Biochemist: The target is decaprenyl-diphosphate synthase subunit 1 from flowering plants, possibly just one domain.

Target sequence: MLAQVASLLHDDVLDDADTRRGIGSLNFVMGNKLAVLAGDFLLSRACVALASLKNTEVVSLLAKVVEHLVTGETMQMTTTSDQRCSMEYYMQKTYYKTASLISNSCKAIAILAGQTAEVAMLAFEYGKNLGLAFQLIDDVLDFTGTSASLGKGSLTDIRHGIVTAPILFAMEEFPQLRAVVDEGFEDPANVDLALEYLGKSRGIQRTKELAVEHANLAAAAIDSLPECDDEEVRKSRKALLDLTHRVITRTK

Starting binder: MLSIEEFLEEIIELFELFKKLFGNDDDTDEAIEILREVIRYLDDLAKHIDDDDDDDDDDDDDDFFRR

Predicted complex (target, then binder):
């Protein structure tokens, strides 16, 4: 099903150069229509699968994720200058775009397994904090790549004008960085200047510290689950705890 | 990089934990497989929403977690 939808979208991309030049405007219009239809198709398949669970609480949780994904994308597309420089706004957007699917999936697992509301909420907190830790490290890696050296990452976020936690923390130390951010990053000199401020700051380190804080909250949620002497439960608990360490120590 | 799909597969360890912690229900394994399918559709949708950027982006930068 998804392969057929992806194949339809690929037909527009695989047109030869002469066809592309002659039909470029038409392919753009048809591509947008196919993109809308692909989104509708994916949503309809998700809804059919959700309905087959016969659990309205889980349906509600995961339908809300769709609302969150759209909200997070809209926030990114409509960010004002003040919002771009707000850590609170950044963290909320990150929850909507990244952590919400993870947190609500964890909660849904607990609900489907017949757990109490309290246990389901611990699963939610695990997924939320793990997802936030994951994205914070991803933001660091965009600047550093696999190296401890600044500027070795792809710099994808900053080149697309997206301000992430390292720059936000750097602006707390160097308020003049705000003017560089406001001017924008189409000029590579502004990217270089932002990296200079970031290098003088604790921005990378503070972002890592925040990620560790969220990983610790995720681990605490697992540690709060009821005790059990079963060997398989201990193995699963250990695997979930190990994941919190892997997220904050990953280099890729 | 750990993909969202690999991430969610690891989180399914929560199911194994809860299965043992409070006993099995006869349909729980089937429900989890359906939930995995739902999560995959939602991840695909998230990537699709993120991929609606204009055509000035020529690379495969459709990272669901790129924010």
């Amino acid at each position: 099903m998804l392969a057929q939808v992806a194949s339809l979208l690929h037909d527009d991309v695989l047109d030869d150069a002469d066809t592309r030049r002659g039909i470029g405007s038409l392919n753009f219009v048809m591509g947008n229509k196919l993109a809308v239809l692909a989104g509708d198709f994916l949503l309809s398949r998700a809804c059919v699968a959700l309905a087959s669970l016969k659990n309205t609480e889980v349906v509600s949780l995961l339908a809300k994720v769709v609302e969150h994904l759209v909200t997070g994308e809209t926030m990114q597309m409509t960010t004002t200058s003040d919002q771009r420089c707000s850590m609170e706004y950044y963290m909320q957007k990150t929850y909507y775009k990244t952590a919400s699917l993870i947190s609500n999936s964890c909660k849904a697992i607990a609900i489907l397994a017949g757990q109490t509301a309290e246990v389901a909420m611990l699963a939610f907190e695990y997924g939320k904090n793990l997802g936030l830790a994951f994205q914070l490290i991803d933001d660091v890696l965009d600047f550093t790549g696999t190296s401890a050296s600044l500027g070795k990452g792809s710099l994808t976020d900053i080149r697309h004008g997206i301000v992430t936690a390292p720059i936000l923390f750097a602006m707390e130390e160097f308020p003049q960085l705000r003017a560089v951010v406001d001017e924008g990053f189409e000029d590579p000199a502004n990217v270089d200047l932002a990296l200079e401020y970031l290098g003088k700051s604790r921005g990378i380190q503070r972002t890592k510290e925040l990620a560790v804080e969220h990983a610790n909250l995720a681990a605490a949620a697992i540690d709060s689950l009821p005790e059990c002497d079963d060997e398989e439960v201990r193995k699963s608990r250990k695997a979930l705890l190990d994941l919190t360490h892997r997220v904050i120590t990953r280099t890729k | 990089m750990l993909s969202i799909e690999e991430f969610l597969e690891e989180i399914i360890e929560l199911f194994e934990l809860f299965k043992k912690l409070f006993g099995n229900d006869d349909d729980t394994d089937e429900a989890i497989e359906i939930l995995r399918e739902v999560i995959r559709y939602l991840d695909d949708l998230a990537k699709h929403i993120d991929d609606d950027d204009d055509d000035d982006d020529d690379d495969d930068d459709d990272d669901f977690f790129r924010r």

How does the binder sit?

Structural biologist: This 67-residue minibinder, with two helices and an aspartate-rich end, has no reliable placement on the target. Every structure and every verdict on binding here is computed, not measured. Each mutant is built on and compared with the incumbent, the best design so far.

Biochemist: What does L35W do?

Structural biologist: It is predicted to be deleterious. Tryptophan adds considerable bulk to the second helix, but neither version docks convincingly, so contacts cannot explain the loss.

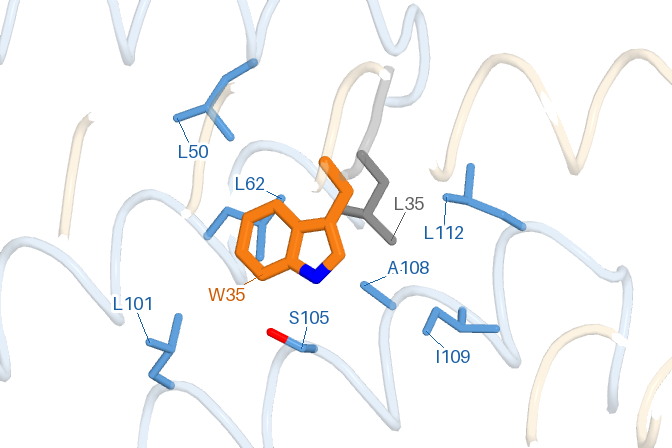
L35W near target L50, I109 and L112, with the old side chain gray, the new one orange and target residues blue. Only one of the repeated predictions is pictured each time, with dashes for its possible hydrogen bonds; a bond that most other predictions lack is treated as absent in the text.

Biochemist: And L2V+D50R?

Structural biologist: The pair is predicted to be neutral. Shortening a loop residue and reversing a charge on the second helix leave the placement uncertain, and the starting design stays.

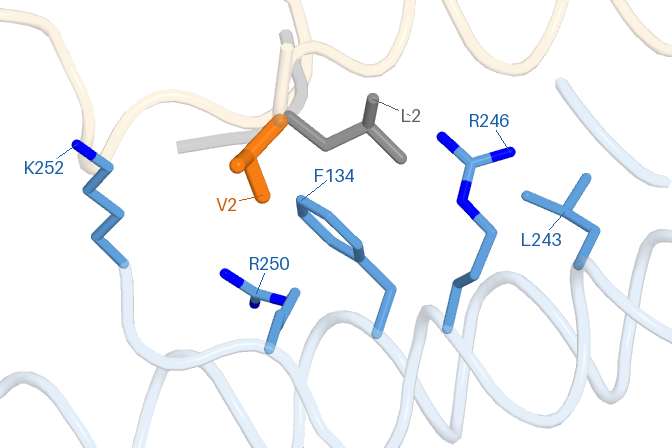
L2V with target L243, R246 and R250.

Biochemist: L45V+I49T?

Structural biologist: The prediction is deleterious. Both reduce hydrophobic surface on the second helix, though without a dependable pose I cannot identify a lost contact.

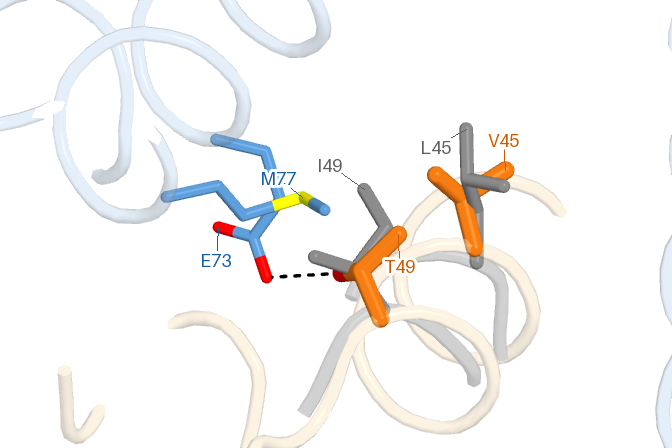
L45V+I49T near target E73 and M77, with the old binder overlaid on the new pose.

Biochemist: What about I34T+D59E?

Structural biologist: This mutant is predicted to be beneficial and becomes the incumbent. A credible pose appears, with the smaller, more polar T34 on the second helix resting against target L53. E59, in the tail, finds no lasting partner. That hints at T34, but neither substitution is tested alone.

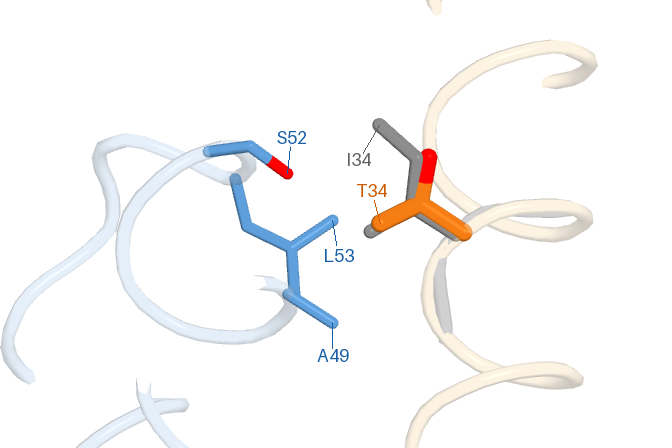
I34T beside target A49, S52 and L53.

Biochemist: L17I+F18L, on the first helix?

Structural biologist: Predicted to be neutral, so neither is kept. Binder 17 trades a backbone hydrogen bond to target S236 for packing against it. At binder 18, leucine retains the ring's contact with target L240 but loses I109, apparently at little cost.

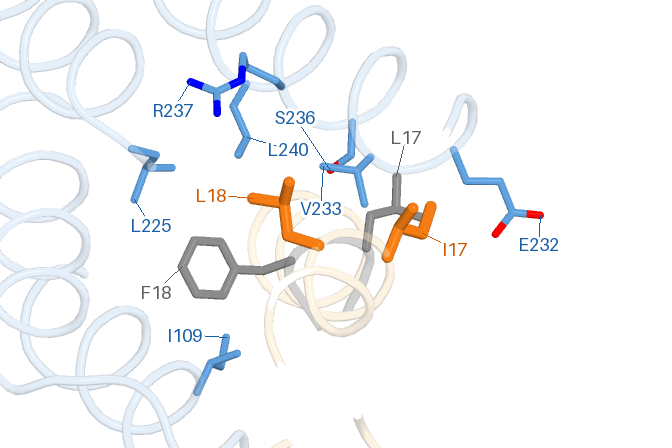
L17I+F18L with target I109, S236 and L240.

Biochemist: Y41N+L45R?

Structural biologist: That is predicted to be strongly deleterious. In the incumbent, Y41 lies against target R45 and A46, and binder L45 against target V66; the mutant no longer docks reliably. Putting polar and charged groups in place of this second-helix packing is a plausible cause.

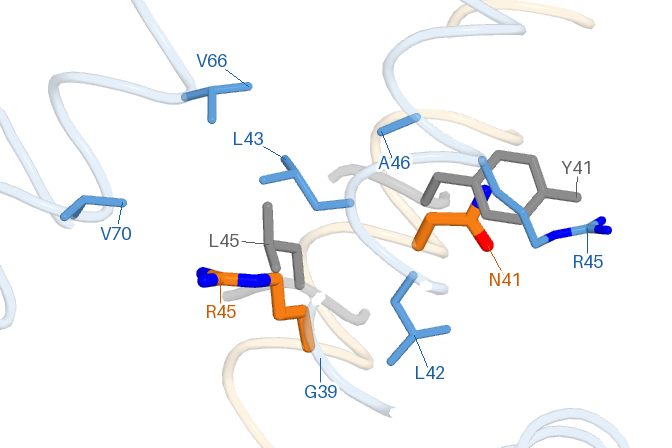
Y41N+L45R among target R45, A46 and V66.

Biochemist: And L17I alone?

Structural biologist: It comes out neutral in the prediction and is set aside. Isoleucine keeps the backbone hydrogen bond to target S236 and also leans on that serine, while binder L21 and T28 lose contacts. Either isomer seems acceptable.

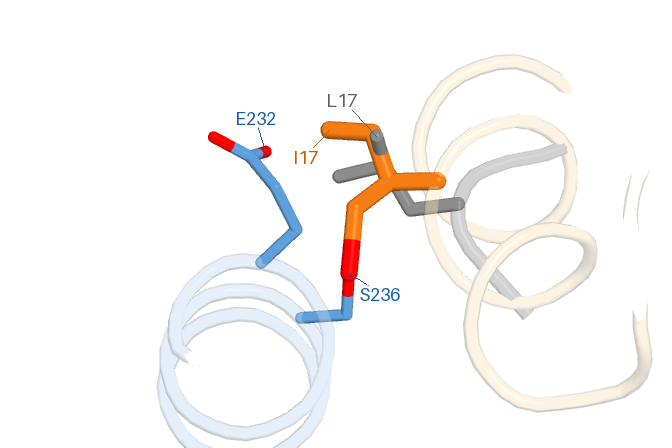
L17I near target E232 and S236.

Biochemist: What happens with F7L?

Structural biologist: It is predicted to be strongly beneficial, giving a new incumbent. On the first helix, phenylalanine touches target I102 and F134; leucine keeps these and adds L130 and L243. The pose shifts, bringing binder L8, I11 and L17 against target I102, C106 and L225, respectively, while some other contacts go. The smaller, flexible side chain probably lets the helix settle better into this hydrophobic patch.

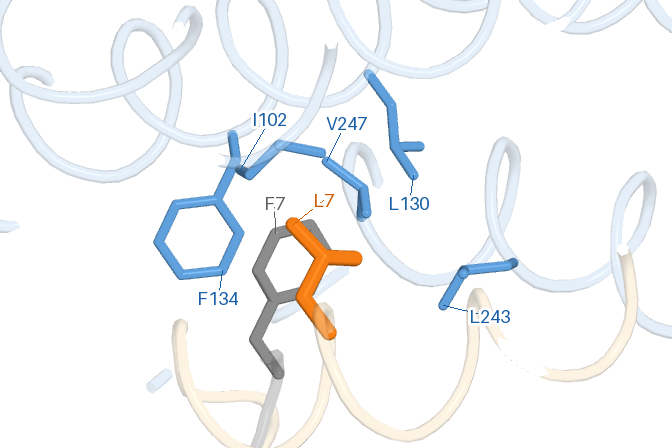
F7L among target I102, L130, F134 and L243.

Biochemist: Y41N by itself?

Structural biologist: The predicted effect is deleterious. Asparagine still reaches target R45 and A46, but the pose moves, and binder E10 and L17 lose packing. The broad ring may steady the whole binder. The earlier pair's larger loss could reflect L45R, although the incumbent has since changed.

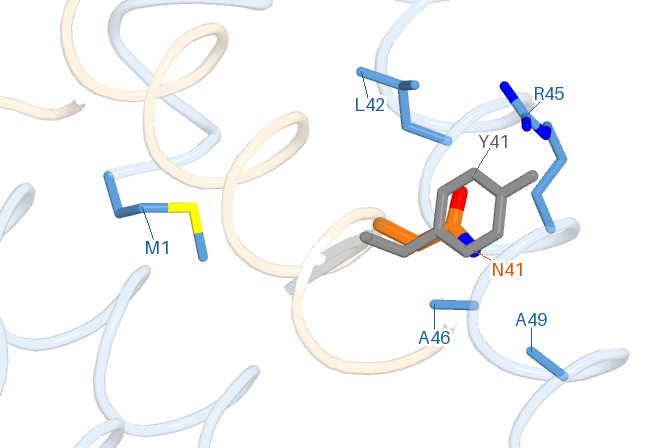
Y41N with target L42, R45 and A46.

Biochemist: I4L?

Structural biologist: It is predicted to be deleterious. Leucine, early in the first helix, keeps target F134 and adds I102, yet binder K20, L21 and F22 lose contacts at the far end. Perhaps the altered branching tilts the helix; a local gain need not help overall.

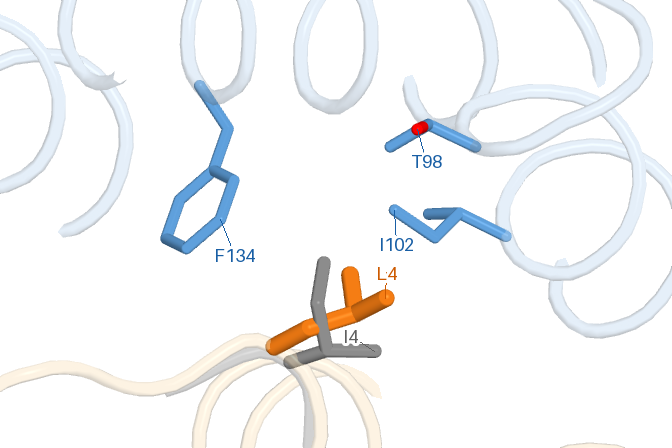
I4L beside target T98, I102 and F134.

Biochemist: How about K47R+F65I?

Structural biologist: Together they are predicted to be deleterious. Neither position, in the second helix or the tail, holds onto the target before or after. Binder E10 and L17 lose packing, but nothing local explains why.

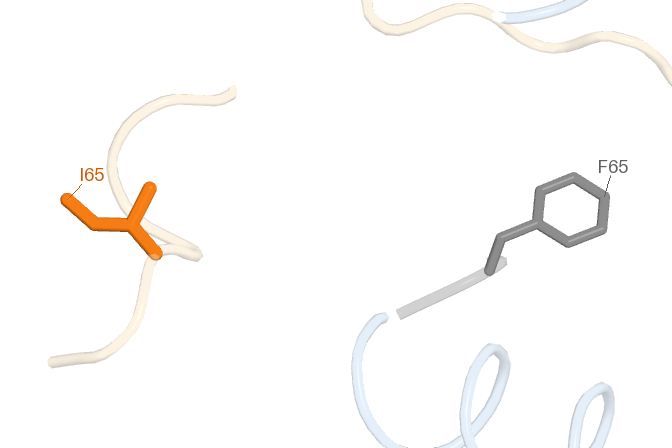
F65I, with the old binder overlaid on the new pose and no target residue close enough to draw.

Biochemist: D55E?

Structural biologist: A neutral change, by prediction, and not retained. The charge is preserved, and neither acid at this late second-helix position has a steady target partner.

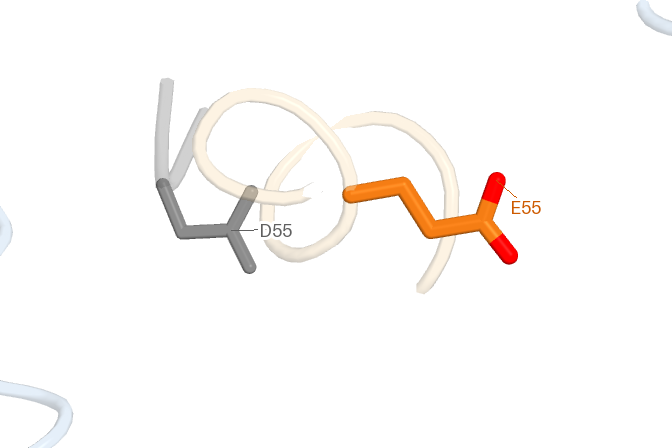
D55E, with the old binder superposed on the new pose and no target residue near enough to show.

Biochemist: F22L+T28L?

Structural biologist: This combination is predicted to be deleterious. F22, late in the first helix, lies against target Q115, V119 and P226, while T28 grazes target L112. Both new leucines meet target A113 instead, and binder F18, L21 and I32 lose contacts, suggesting a disturbance where the helices join.

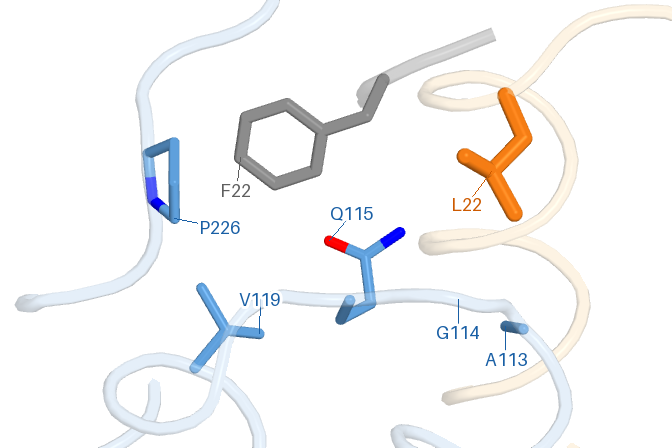
F22L with target A113, Q115, V119 and P226.

Biochemist: And I32V+H48I?

Structural biologist: Deleterious, according to the prediction. On the second helix, the shorter valine loses target I109 and L112. H48 hydrogen-bonds to the backbone of target A35 and G39, which an isoleucine side chain cannot do; I48 touches only target A38. The pose shifts, and either loss could be responsible.

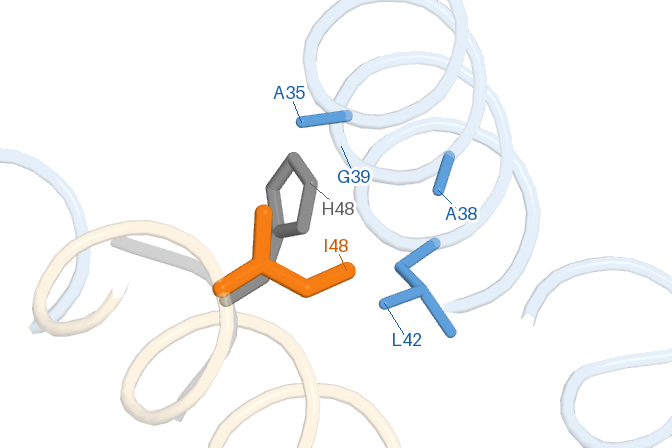
H48I beside target A35, A38, G39 and L42.

Biochemist: F22L without T28L?

Structural biologist: Alone it is predicted to be neutral, and the incumbent stays. Leucine keeps target Q115 while giving up V119 and P226, so the ring looks dispensable. The earlier penalty probably comes from T28L or the combination.

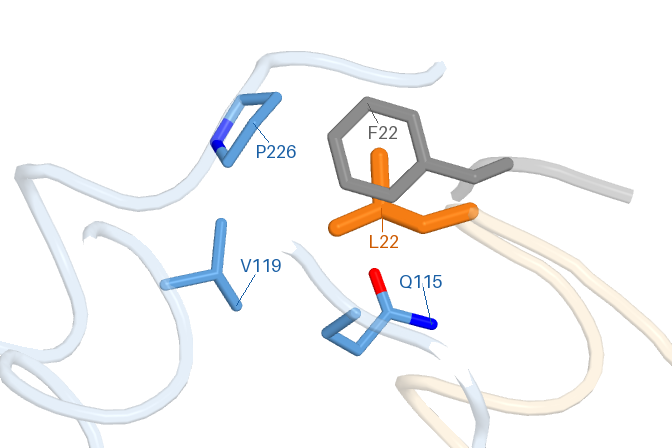
F22L near target Q115, V119 and P226.

Biochemist: I39V+D57E?

Structural biologist: The mutant is predicted to be deleterious. I39, on the second helix, rests on target S105, whereas valine only brushes S105 and L101. Binder 57 has no stable contact either way. Lost reach at 39 is the likelier cause, though it is not isolated.

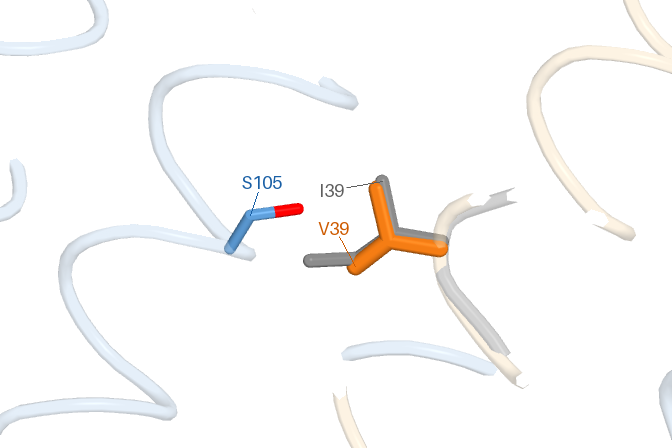
I39V next to target S105.

Biochemist: Y41F+L45H?

Structural biologist: These are predicted to be strongly deleterious. Y41's contacts with target R45 and A46, and binder L45's with target L42 and V66, give way to an uncertain pose. Both mutants putting a polar group at binder 45 lose the pose, suggesting it needs a hydrophobic residue, but both also alter Y41.

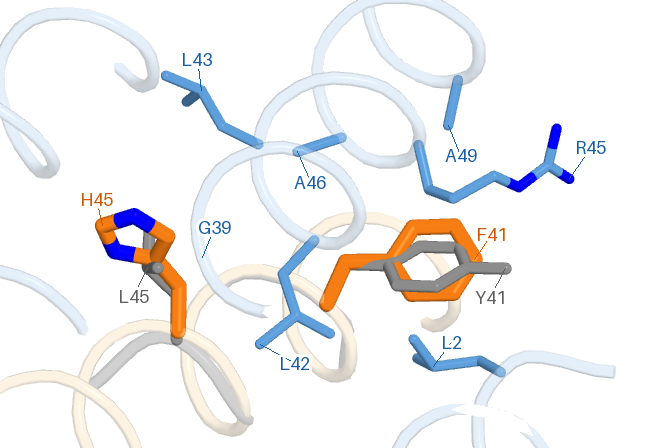
Y41F+L45H among target L42, R45 and A46.

Biochemist: K20R+A31Q?

Structural biologist: The pair is predicted to be beneficial and is carried forward. On the first helix, K20 merely lies against target D230 and V233; arginine forms a salt bridge with target E232 and a hydrogen bond to S236. On the second, A31 skims target L53 and L112; glutamine hydrogen-bonds to the L53 backbone and presses against L112. Both longer side chains reach polar partners, so either could contribute.

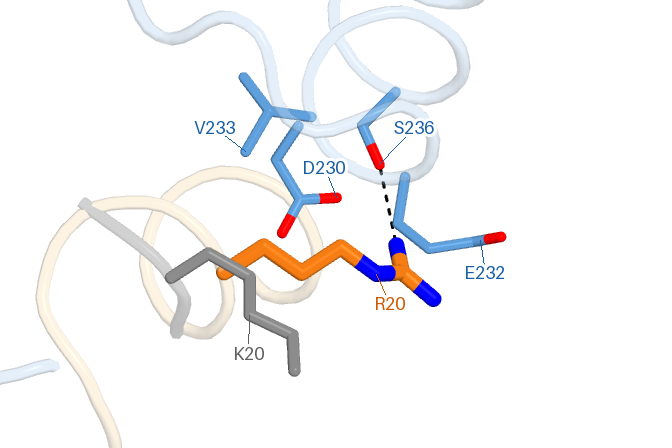
K20R with target D230, E232, V233 and S236.

Biochemist: Which design is best overall?

Structural biologist: That one, carrying F7L+K20R+A31Q+I34T+D59E. It has a confidently modelled interface and is predicted to bind far better than the start.

Final binder: MLSIEELLEEIIELFELFKRLFGNDDDTDEQIETLREVIRYLDDLAKHIDDDDDDDDDEDDDDFFRR

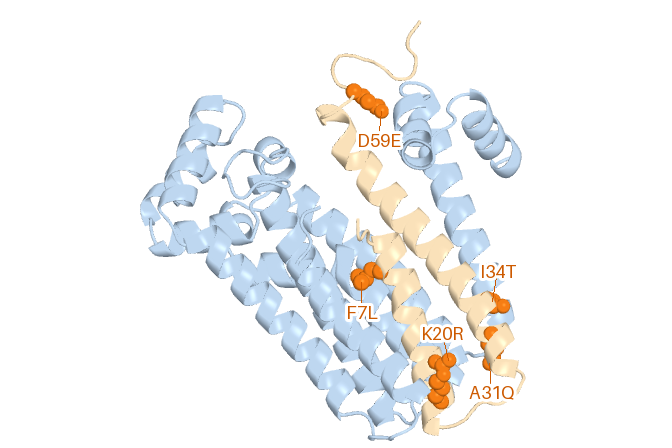
The final complex, with the target pale blue, the binder pale orange and side chains differing from the start as orange spheres.

Biochemist: So what does this target want from a binder?

Structural biologist: The predictions favor two helices presenting hydrophobic faces, edged by polar contacts. On the first, binder I4, L7, L8, I11, L14 and F18 cover a surface including target I102, C106, I109, L130, F134 and L240. Leucine is much preferred to phenylalanine at binder 7, and isoleucine to leucine at 4, while 17, 18 and 22 tolerate the hydrophobic swaps tried.

On the second, they favor tyrosine at binder 41 against target R45 and A46. Evidence from pairs also supports leucine at 45, isoleucine at 32 and 39, threonine at 34 and hydrogen-bonding histidine at 48. Around the edges, binder E10, R20 and D50 form salt bridges with target R246, E232 and K97, respectively, and Q31 reaches exposed target backbone.

The predictions argue against tryptophan at binder 35, asparagine at 41 and, less certainly, polar residues at 45, leucine at 28 or shortening the second helix's isoleucines to valine. Swapping one acid for another away from the interface shows no clear benefit of its own.